Biochemist: How does a nanobody grip a site where greasy side chains lie among glutamates and lysines? It has to cover the former without stranding the charges. The target is an acylphosphatase from Bacteroidota.

Target sequence: MNTAIQIYVSGTLWKRGFRFYSMQKAVEYGICGTVNYGESHHEIIIHAEGDEKAIEKFVQWCSVGSPSCRIKKIETKPVGFLNYKTFDIIEN

Starting nanobody: QVKLQQSGGGLVQPGGSLRLSCAASESIFRPYSMGWYRQAPGNQRELVATIGIVGSTKYADSVKGRFTISRDNAKNTVYLQMNNLEPGDTAVYYCNLREYYGLDYTYDYWGQGTQVTVSS

Folding the sequences together gives this model.
């Protein structure tokens, strides 16, 4: 069953590779969407579409992130499908 | 320390309905799932229903179509709507909250238990 969510990741994220590692994980799990910084470099926003079980594993990974990140908080909310075919970093 | 406060339960006739609630004492900053388990006298605790990180649900076969699990993330609360209750549903119902620490580790919190009794 496919689902679409937005993931809000808060913590120490700037220049620590989170976005690049998230791309690698998304490819590994078959997840499409986007990743970008939010209003500040203490927040990353992810749009994720894919298999429900894969999305749950991806969110679990986000709670740890890249080796040098420190994750403070994870929030998710359901969103509409945008039907992405790839997973891409979006520059702000 | 997260504490789970359960409410609801009680005595009901067969065919009746009850709604159980379980609220976490504080905001949960990690991904988590919630669920309901039950234990009848002389039996092991068994899964009734779970609701996952992104809202996916799973039910024991014995309750499918009669019970509905839902959650309110803003209130850190899970609900179990129990319809068409049968005497076999008589048990102590326990709320569970499972926090996820990456892919490898979890930690479980348990509520105090709520008696549900279905008798004519």
């Amino acid at each position: 069953m496919n689902t679409a969510i937005q993931i809000y990741v808060s913590g120490t994220l700037w220049k620590r590779g989170f976005r690049f590692y998230s791309m690698q994980k998304a490819v590994e799990y078959g997840i499409c969407g986007t990743v970008n910084y939010g209003e500040s470099h203490h927040e990353i926003i992810i749009h994720a579409e894919g298999d429900e079980k894969a999305i749950e594993k991806f969110v679990q990974w986000c709670s740890v992130g890249s080796p040098s990140c420190r994750i403070k908080k994870i929030e998710t909310k359901p969103v509409g499908f945008l039907n992405y075919k790839t997973f891409d970093i979006i520059e702000n | 320390q997260v504490k789970l406060q359960q409410s609801g339960g009680g005595l009901v006739q067969p065919g009746g309905s009850l709604r159980l609630s379980c609220a976490a004492s504080e905001s949960i900053f990690r991904p988590y799932s919630m669920g309901w388990y039950r234990q009848a006298p002389g039996n092991q605790r068994e899964l009734v229903a779970t609701i996952g990180i992104v809202g996916s649900t799973k039910y024991a076969d014995s309750v499918k179509g009669r019970f509905t699990i839902s959650r309110d993330n803003a209130k850190n609360t899970v609900y179990l709507q129990m319809n068409n209750l049968e005497p076999g549903d008589t048990a102590v119902y326990y709320c569970n909250l499972r926090e996820y620490y990456g892919l490898d580790y979890t930690y479980d919190y348990w509520g105090q238990g709520t008696q549900v009794t279905v008798s004519s």

Structural biologist: The structures and binding outcomes here are all computed, with nothing measured. Numbering is sequential along each chain, without an antibody scheme, and substitutions are always in the binder. At the start, CDR1 meets a target strand at Lys73 and Ile74, CDR2 lies against the target's helical Glu56 and Val59, and CDR3 reaches that helix around Gln60.

Biochemist: What do I53H and V54R do in the opening round?

Structural biologist: They rank far worse. Ile53 packs against target Glu56, Val59 and Gln60, and Val54 against Ile5 and Glu56, whereas the variant has no reliable pose. Polar replacements may suit this partly greasy patch poorly, despite the nearby acid.

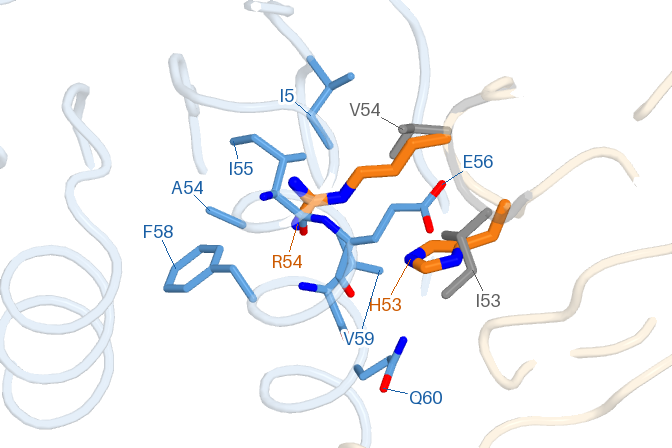
I53H and V54R are overlaid on the earlier pose near Ile5, Glu56 and Val59, with old side chains gray, new ones orange and target residues blue. In every panel, a dashed line is a polar contact in that particular model; the text goes by what most predictions agree on, which may be fewer bonds.

Biochemist: And R30F, G52I and L103V?

Structural biologist: That set ranks better and becomes the working design. In CDR1, Phe30 trades arginine's hydrogen bond to the target Ser63 backbone for packing on Ser63 and Ile71. In CDR2, Ile52 rests on target Glu52 and Glu56, where glycine hardly reached. Val103 in CDR3 only grazes target Lys57 and Gln60, which leucine packed against. The added nonpolar contact plausibly helps, but no substitution is isolated.

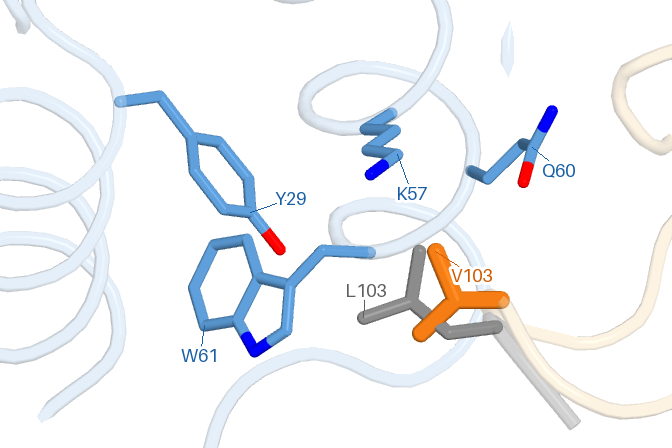
L103V is shown with target Tyr29, Lys57, Gln60 and Trp61.

Biochemist: Next come I52Y, I53R and V103Y.

Structural biologist: They are predicted to impair binding severely, and no dependable pose remains. Both isoleucines lie against target Glu56, and Ile53 also covers Val59. Three larger side chains may simply crowd the helix.

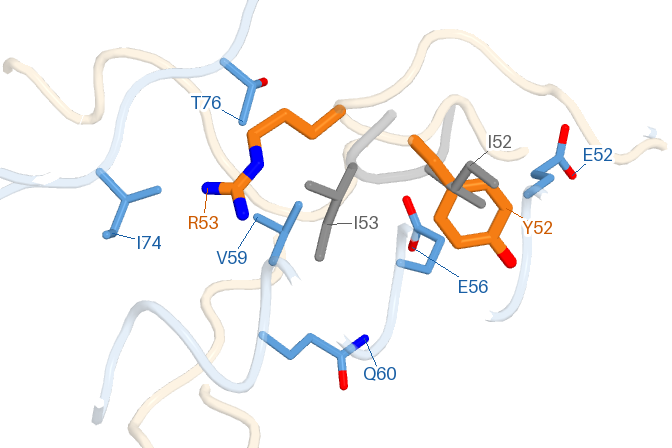
I53R and I52Y are overlaid on the earlier pose beside target Glu52, Glu56 and Val59.

Biochemist: What about Y100Q with V103R, both in CDR3?

Structural biologist: The pair ranks much worse, with its placement uncertain. Glutamine removes the Tyr100 ring that lies on target Gln60, and arginine could bring a positive charge close to target Lys57. Either might be responsible.

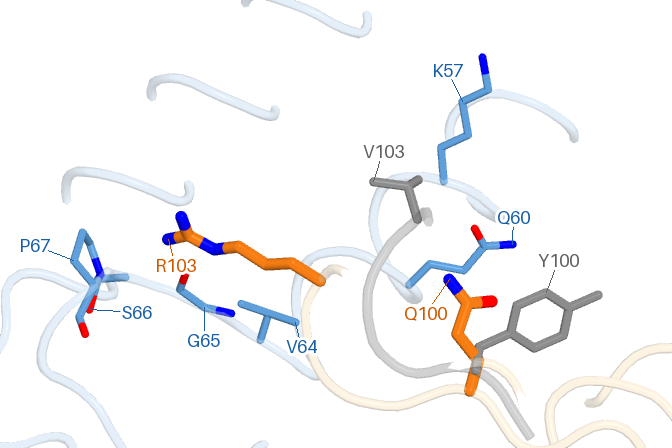
V103R and Y100Q are placed on the earlier pose near target Lys57, Gln60 and Val64.

Biochemist: How do S56T and Y101R fare?

Structural biologist: They are predicted to improve binding, and both join the working design. Thr56 keeps serine's hydrogen bond to target Glu52 and adds packing, presumably through its methyl group. Arg101, like the tyrosine, only brushes target Ser63 and Val64. Elsewhere, binder Asp104 gains a salt bridge with Lys57 and Val103 meets Trp61, while Gly102 loses a backbone hydrogen bond to Gln60. The benefit may therefore be partly indirect.

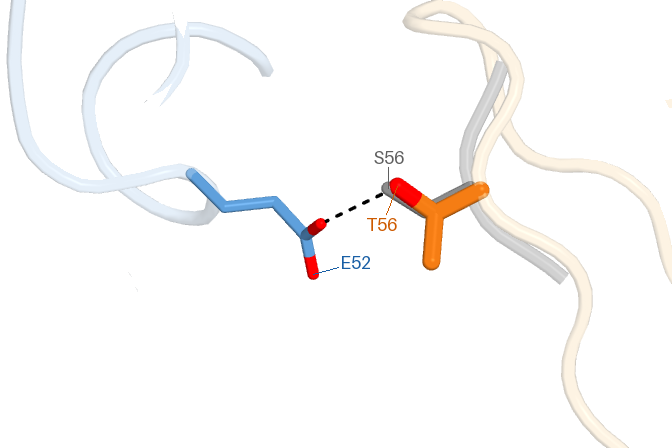
S56T is shown next to target Glu52.

Biochemist: Then F30Y, I53N and R101S?

Structural biologist: Predicted binding suffers greatly, and the model cannot settle on a pose. Phe30 packs on target Ser63, Ile71 and Lys72, and Ile53 on Glu56 and Val59. Adding polar groups at both spots could be costly, since burying them means shedding water.

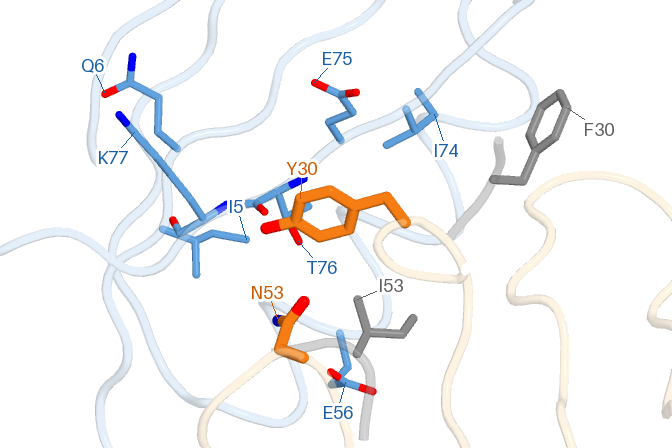
I53N and F30Y are overlaid on the earlier pose near target Glu56, Ile74 and Thr76.

Biochemist: Take F30D and P31I, in CDR1.

Structural biologist: These rank far below the working design, without a trustworthy pose. Aspartate puts a charge where the ring covers target Ile71. Pro31 sits on target Val59 and Ile74, and isoleucine, though greasy, cannot restrain the backbone as proline does.

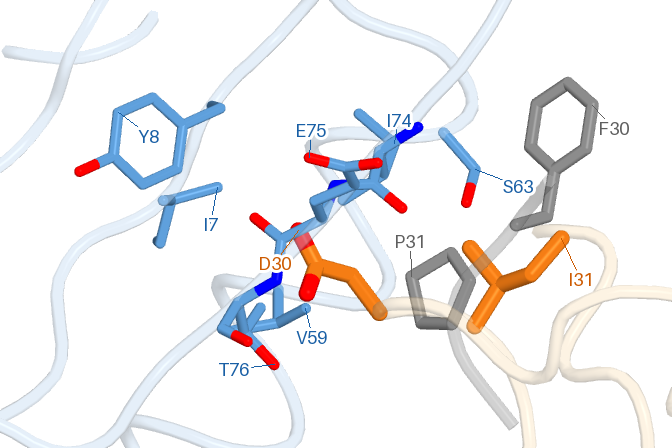
F30D and P31I are set on the earlier pose by target Val59, Ser63 and Ile74.

Biochemist: What happens with I53S, R101N and D104N?

Structural biologist: The ranking is much worse, and the pose is unresolved. Serine offers little to replace Ile53 against target Val59, while neutral asparagine cannot keep Asp104's salt bridge to target Lys57. Both are plausible costs.

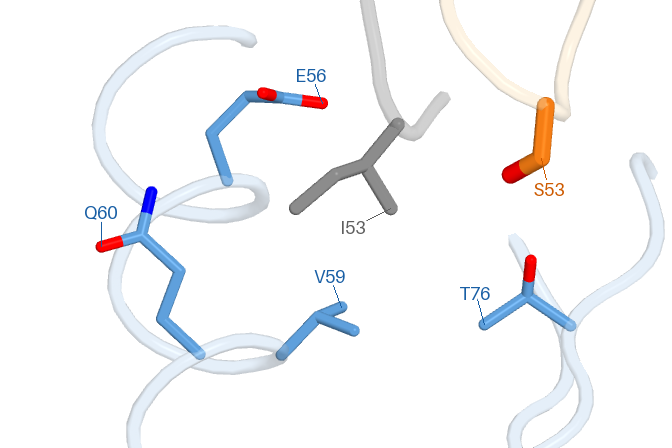
I53S is overlaid on the earlier pose beside target Glu56, Val59 and Gln60.

Biochemist: And F29V together with G102S?

Structural biologist: They sharply impair predicted binding, leaving no credible pose. Phe29 packs on target Lys73 and hydrogen-bonds to Ile74, backbone to backbone. Gly102 only skims target Gln60, Ser63 and Val64. The loop might need glycine's flexibility, but the contacts don't identify the cause.

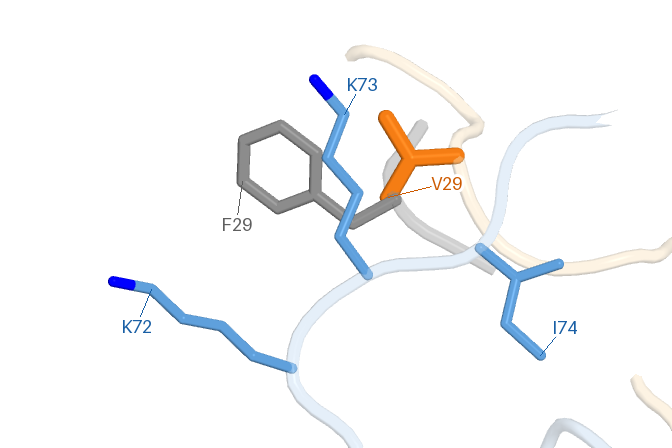
F29V is shown with target Lys72, Lys73 and Ile74.

Biochemist: Suppose three asparagines go in: I52N, V54N and Y100N.

Structural biologist: That ranks far worse, with no convincing placement. Ile52 and Val54 flank target Glu56, Val54 also reaches Ile5, and Tyr100 covers Gln60. Small amides probably replace that packing poorly.

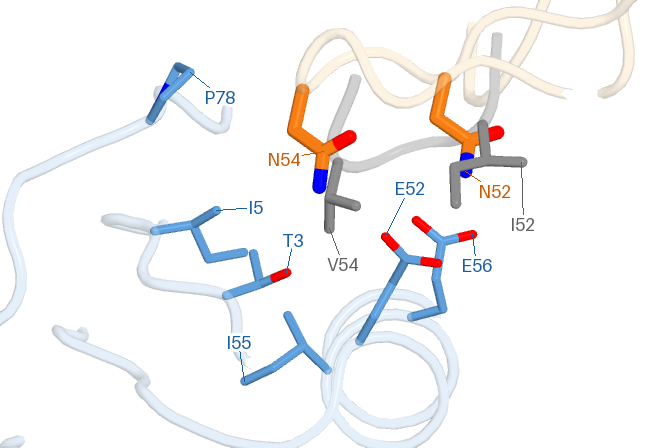
V54N and I52N are laid on the earlier pose near target Ile5, Glu52 and Glu56.

Biochemist: How about F29D, T56A and Y100F?

Structural biologist: A large impairment is predicted, and the pose becomes unreliable. Alanine cannot make Thr56's hydrogen bond to target Glu52, and phenylalanine lacks tyrosine's hydroxyl. Aspartate might seem a good partner for target Lys73, but any such attraction fails to rescue this combination.

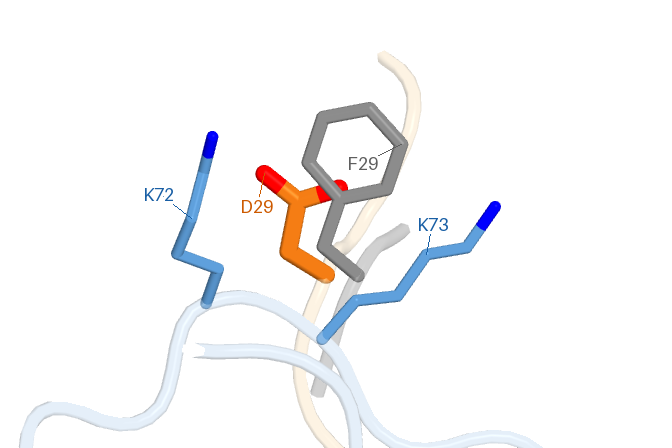
F29D is shown beside target Lys72 and Lys73.

Biochemist: F30R and V103L restore two starting residues. What follows?

Structural biologist: The design ranks much worse and has no firm pose. It gives up Phe30's ring against target Ile71, and lengthens Val103, which now packs on target Gln60 and Trp61. The starting design accommodates both restored residues, so their effect appears to depend on the rest of the loops.

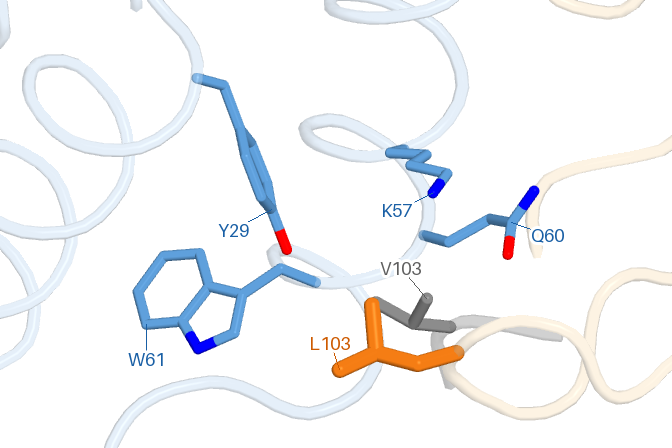
V103L is shown among target Tyr29, Lys57, Gln60 and Trp61.

Biochemist: What of F29P with Y100F?

Structural biologist: This pair ranks worse. The pose survives, and Pro29 keeps both the packing on target Lys73 and the backbone bond with Ile74. Phe100 still lies on target Gln60, but the hydrogen bond between residue 100 and target Ser63 disappears. That loss may explain the drop, though proline could contribute.

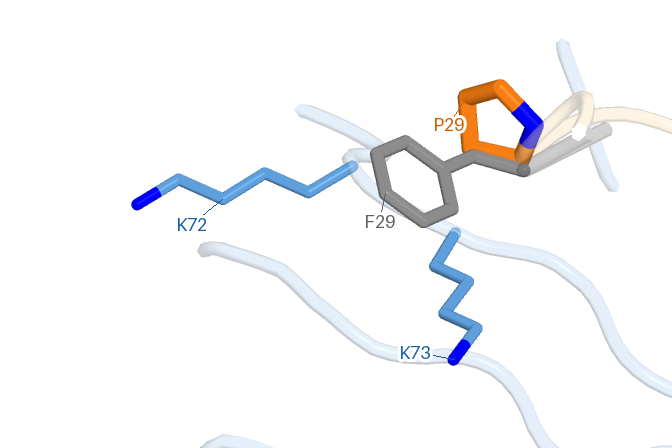
F29P is drawn with target Lys72 and Lys73.

Biochemist: And F29S with R98K?

Structural biologist: Binding is predicted to improve, so the working design takes both. Ser29 retains the contact with target Lys73 and the backbone bond to Ile74, suggesting that the ring is dispensable. Neither arginine nor lysine at 98, in CDR3, touches the target consistently. The contacts leave the gain unexplained.

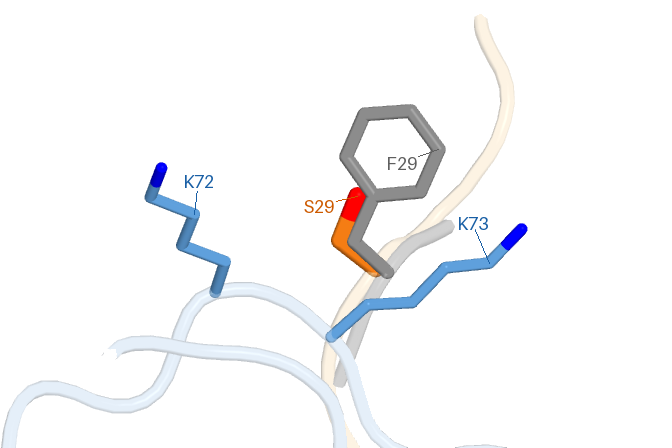
F29S is shown against target Lys72 and Lys73.

Biochemist: Where do V54P and R101Q land?

Structural biologist: They rank far worse, with no pose to rely on. Val54 packs on target Thr3, Ile5 and Glu56, and its backbone hydrogen-bonds to Glu56. Proline has no amide hydrogen to donate and could distort the loop, although losing Arg101 may also matter.

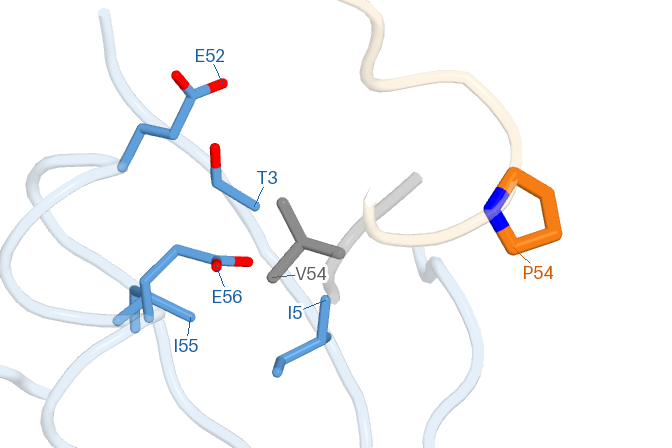
V54P is overlaid on the earlier pose near target Thr3, Ile5 and Glu56.

Biochemist: Consider Y100F with R101I.

Structural biologist: Predicted binding is heavily impaired, and the placement is again uncertain. Tyr100 contacts target Gln60 and Ser63, while Arg101 makes only glancing contact. Y100F keeps a pose when paired with F29P, so Arg101 may matter more than its contacts suggest, though the two backgrounds differ.

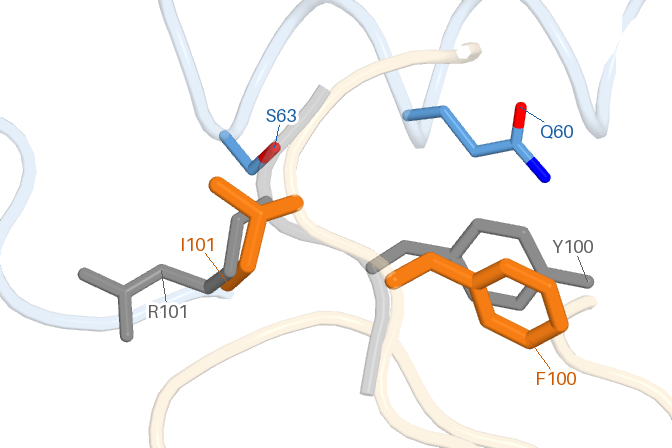
Y100F and R101I are shown with target Gln60 and Ser63.

Biochemist: What do F30V, Y100S and D104Q give?

Structural biologist: They rank much worse and yield no clear pose. They remove the rings lying on target Ile71 and Gln60, along with the charge paired to Lys57. Those costs cannot be separated.

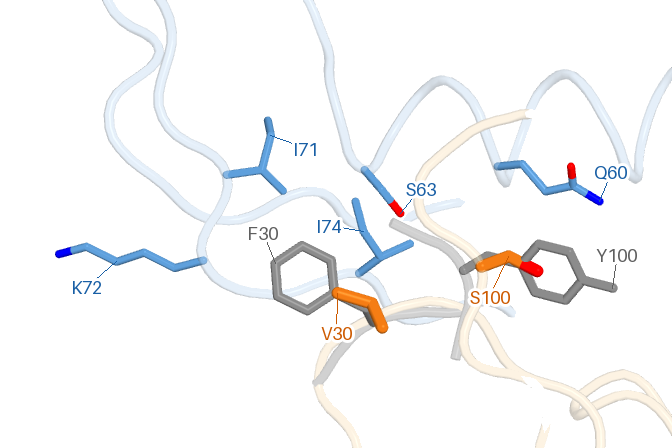
Y100S and F30V are overlaid on the earlier pose near target Gln60, Ser63 and Ile71.

Biochemist: Which design comes out best overall?

Structural biologist: The one carrying F29S, R30F, G52I, S56T, R98K, Y101R and L103V. It ranks far better than the start, and its interface is predicted with confidence.

Final nanobody: QVKLQQSGGGLVQPGGSLRLSCAASESISFPYSMGWYRQAPGNQRELVATIIIVGTTKYADSVKGRFTISRDNAKNTVYLQMNNLEPGDTAVYYCNLKEYRGVDYTYDYWGQGTQVTVSS

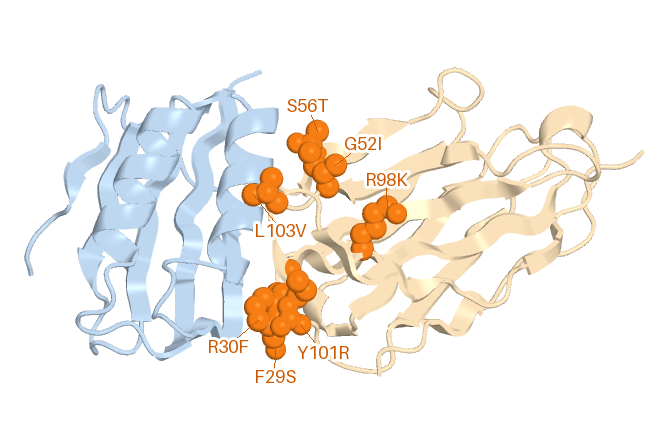
The whole final complex is shown with the target pale blue, the binder pale orange and side chains that differ from the start as orange spheres.

Biochemist: So what does this target want from a binder?

Structural biologist: The predictions favor nonpolar packing bordered by matched polar groups. In CDR1, that means Phe30 on target Ile71 and Pro31 on Val59 and Ile74, while position 29 bonds through its backbone and can be small. In CDR2, they favor aliphatic Ile52, Ile53 and Val54 around target Glu56, with Thr56 and Lys58 pairing with target Glu52. In CDR3, they favor Tyr100 on target Gln60, compact Val103 by Trp61, and acidic Asp104 opposite Lys57, with Arg101 and Gly102 retained.

They disfavor polar or bulky replacements at binder positions 52 to 54, proline at 54, and losing Phe30, Tyr100 or the charge at 104. Every round changes several residues together, so each preference is an inference from combinations.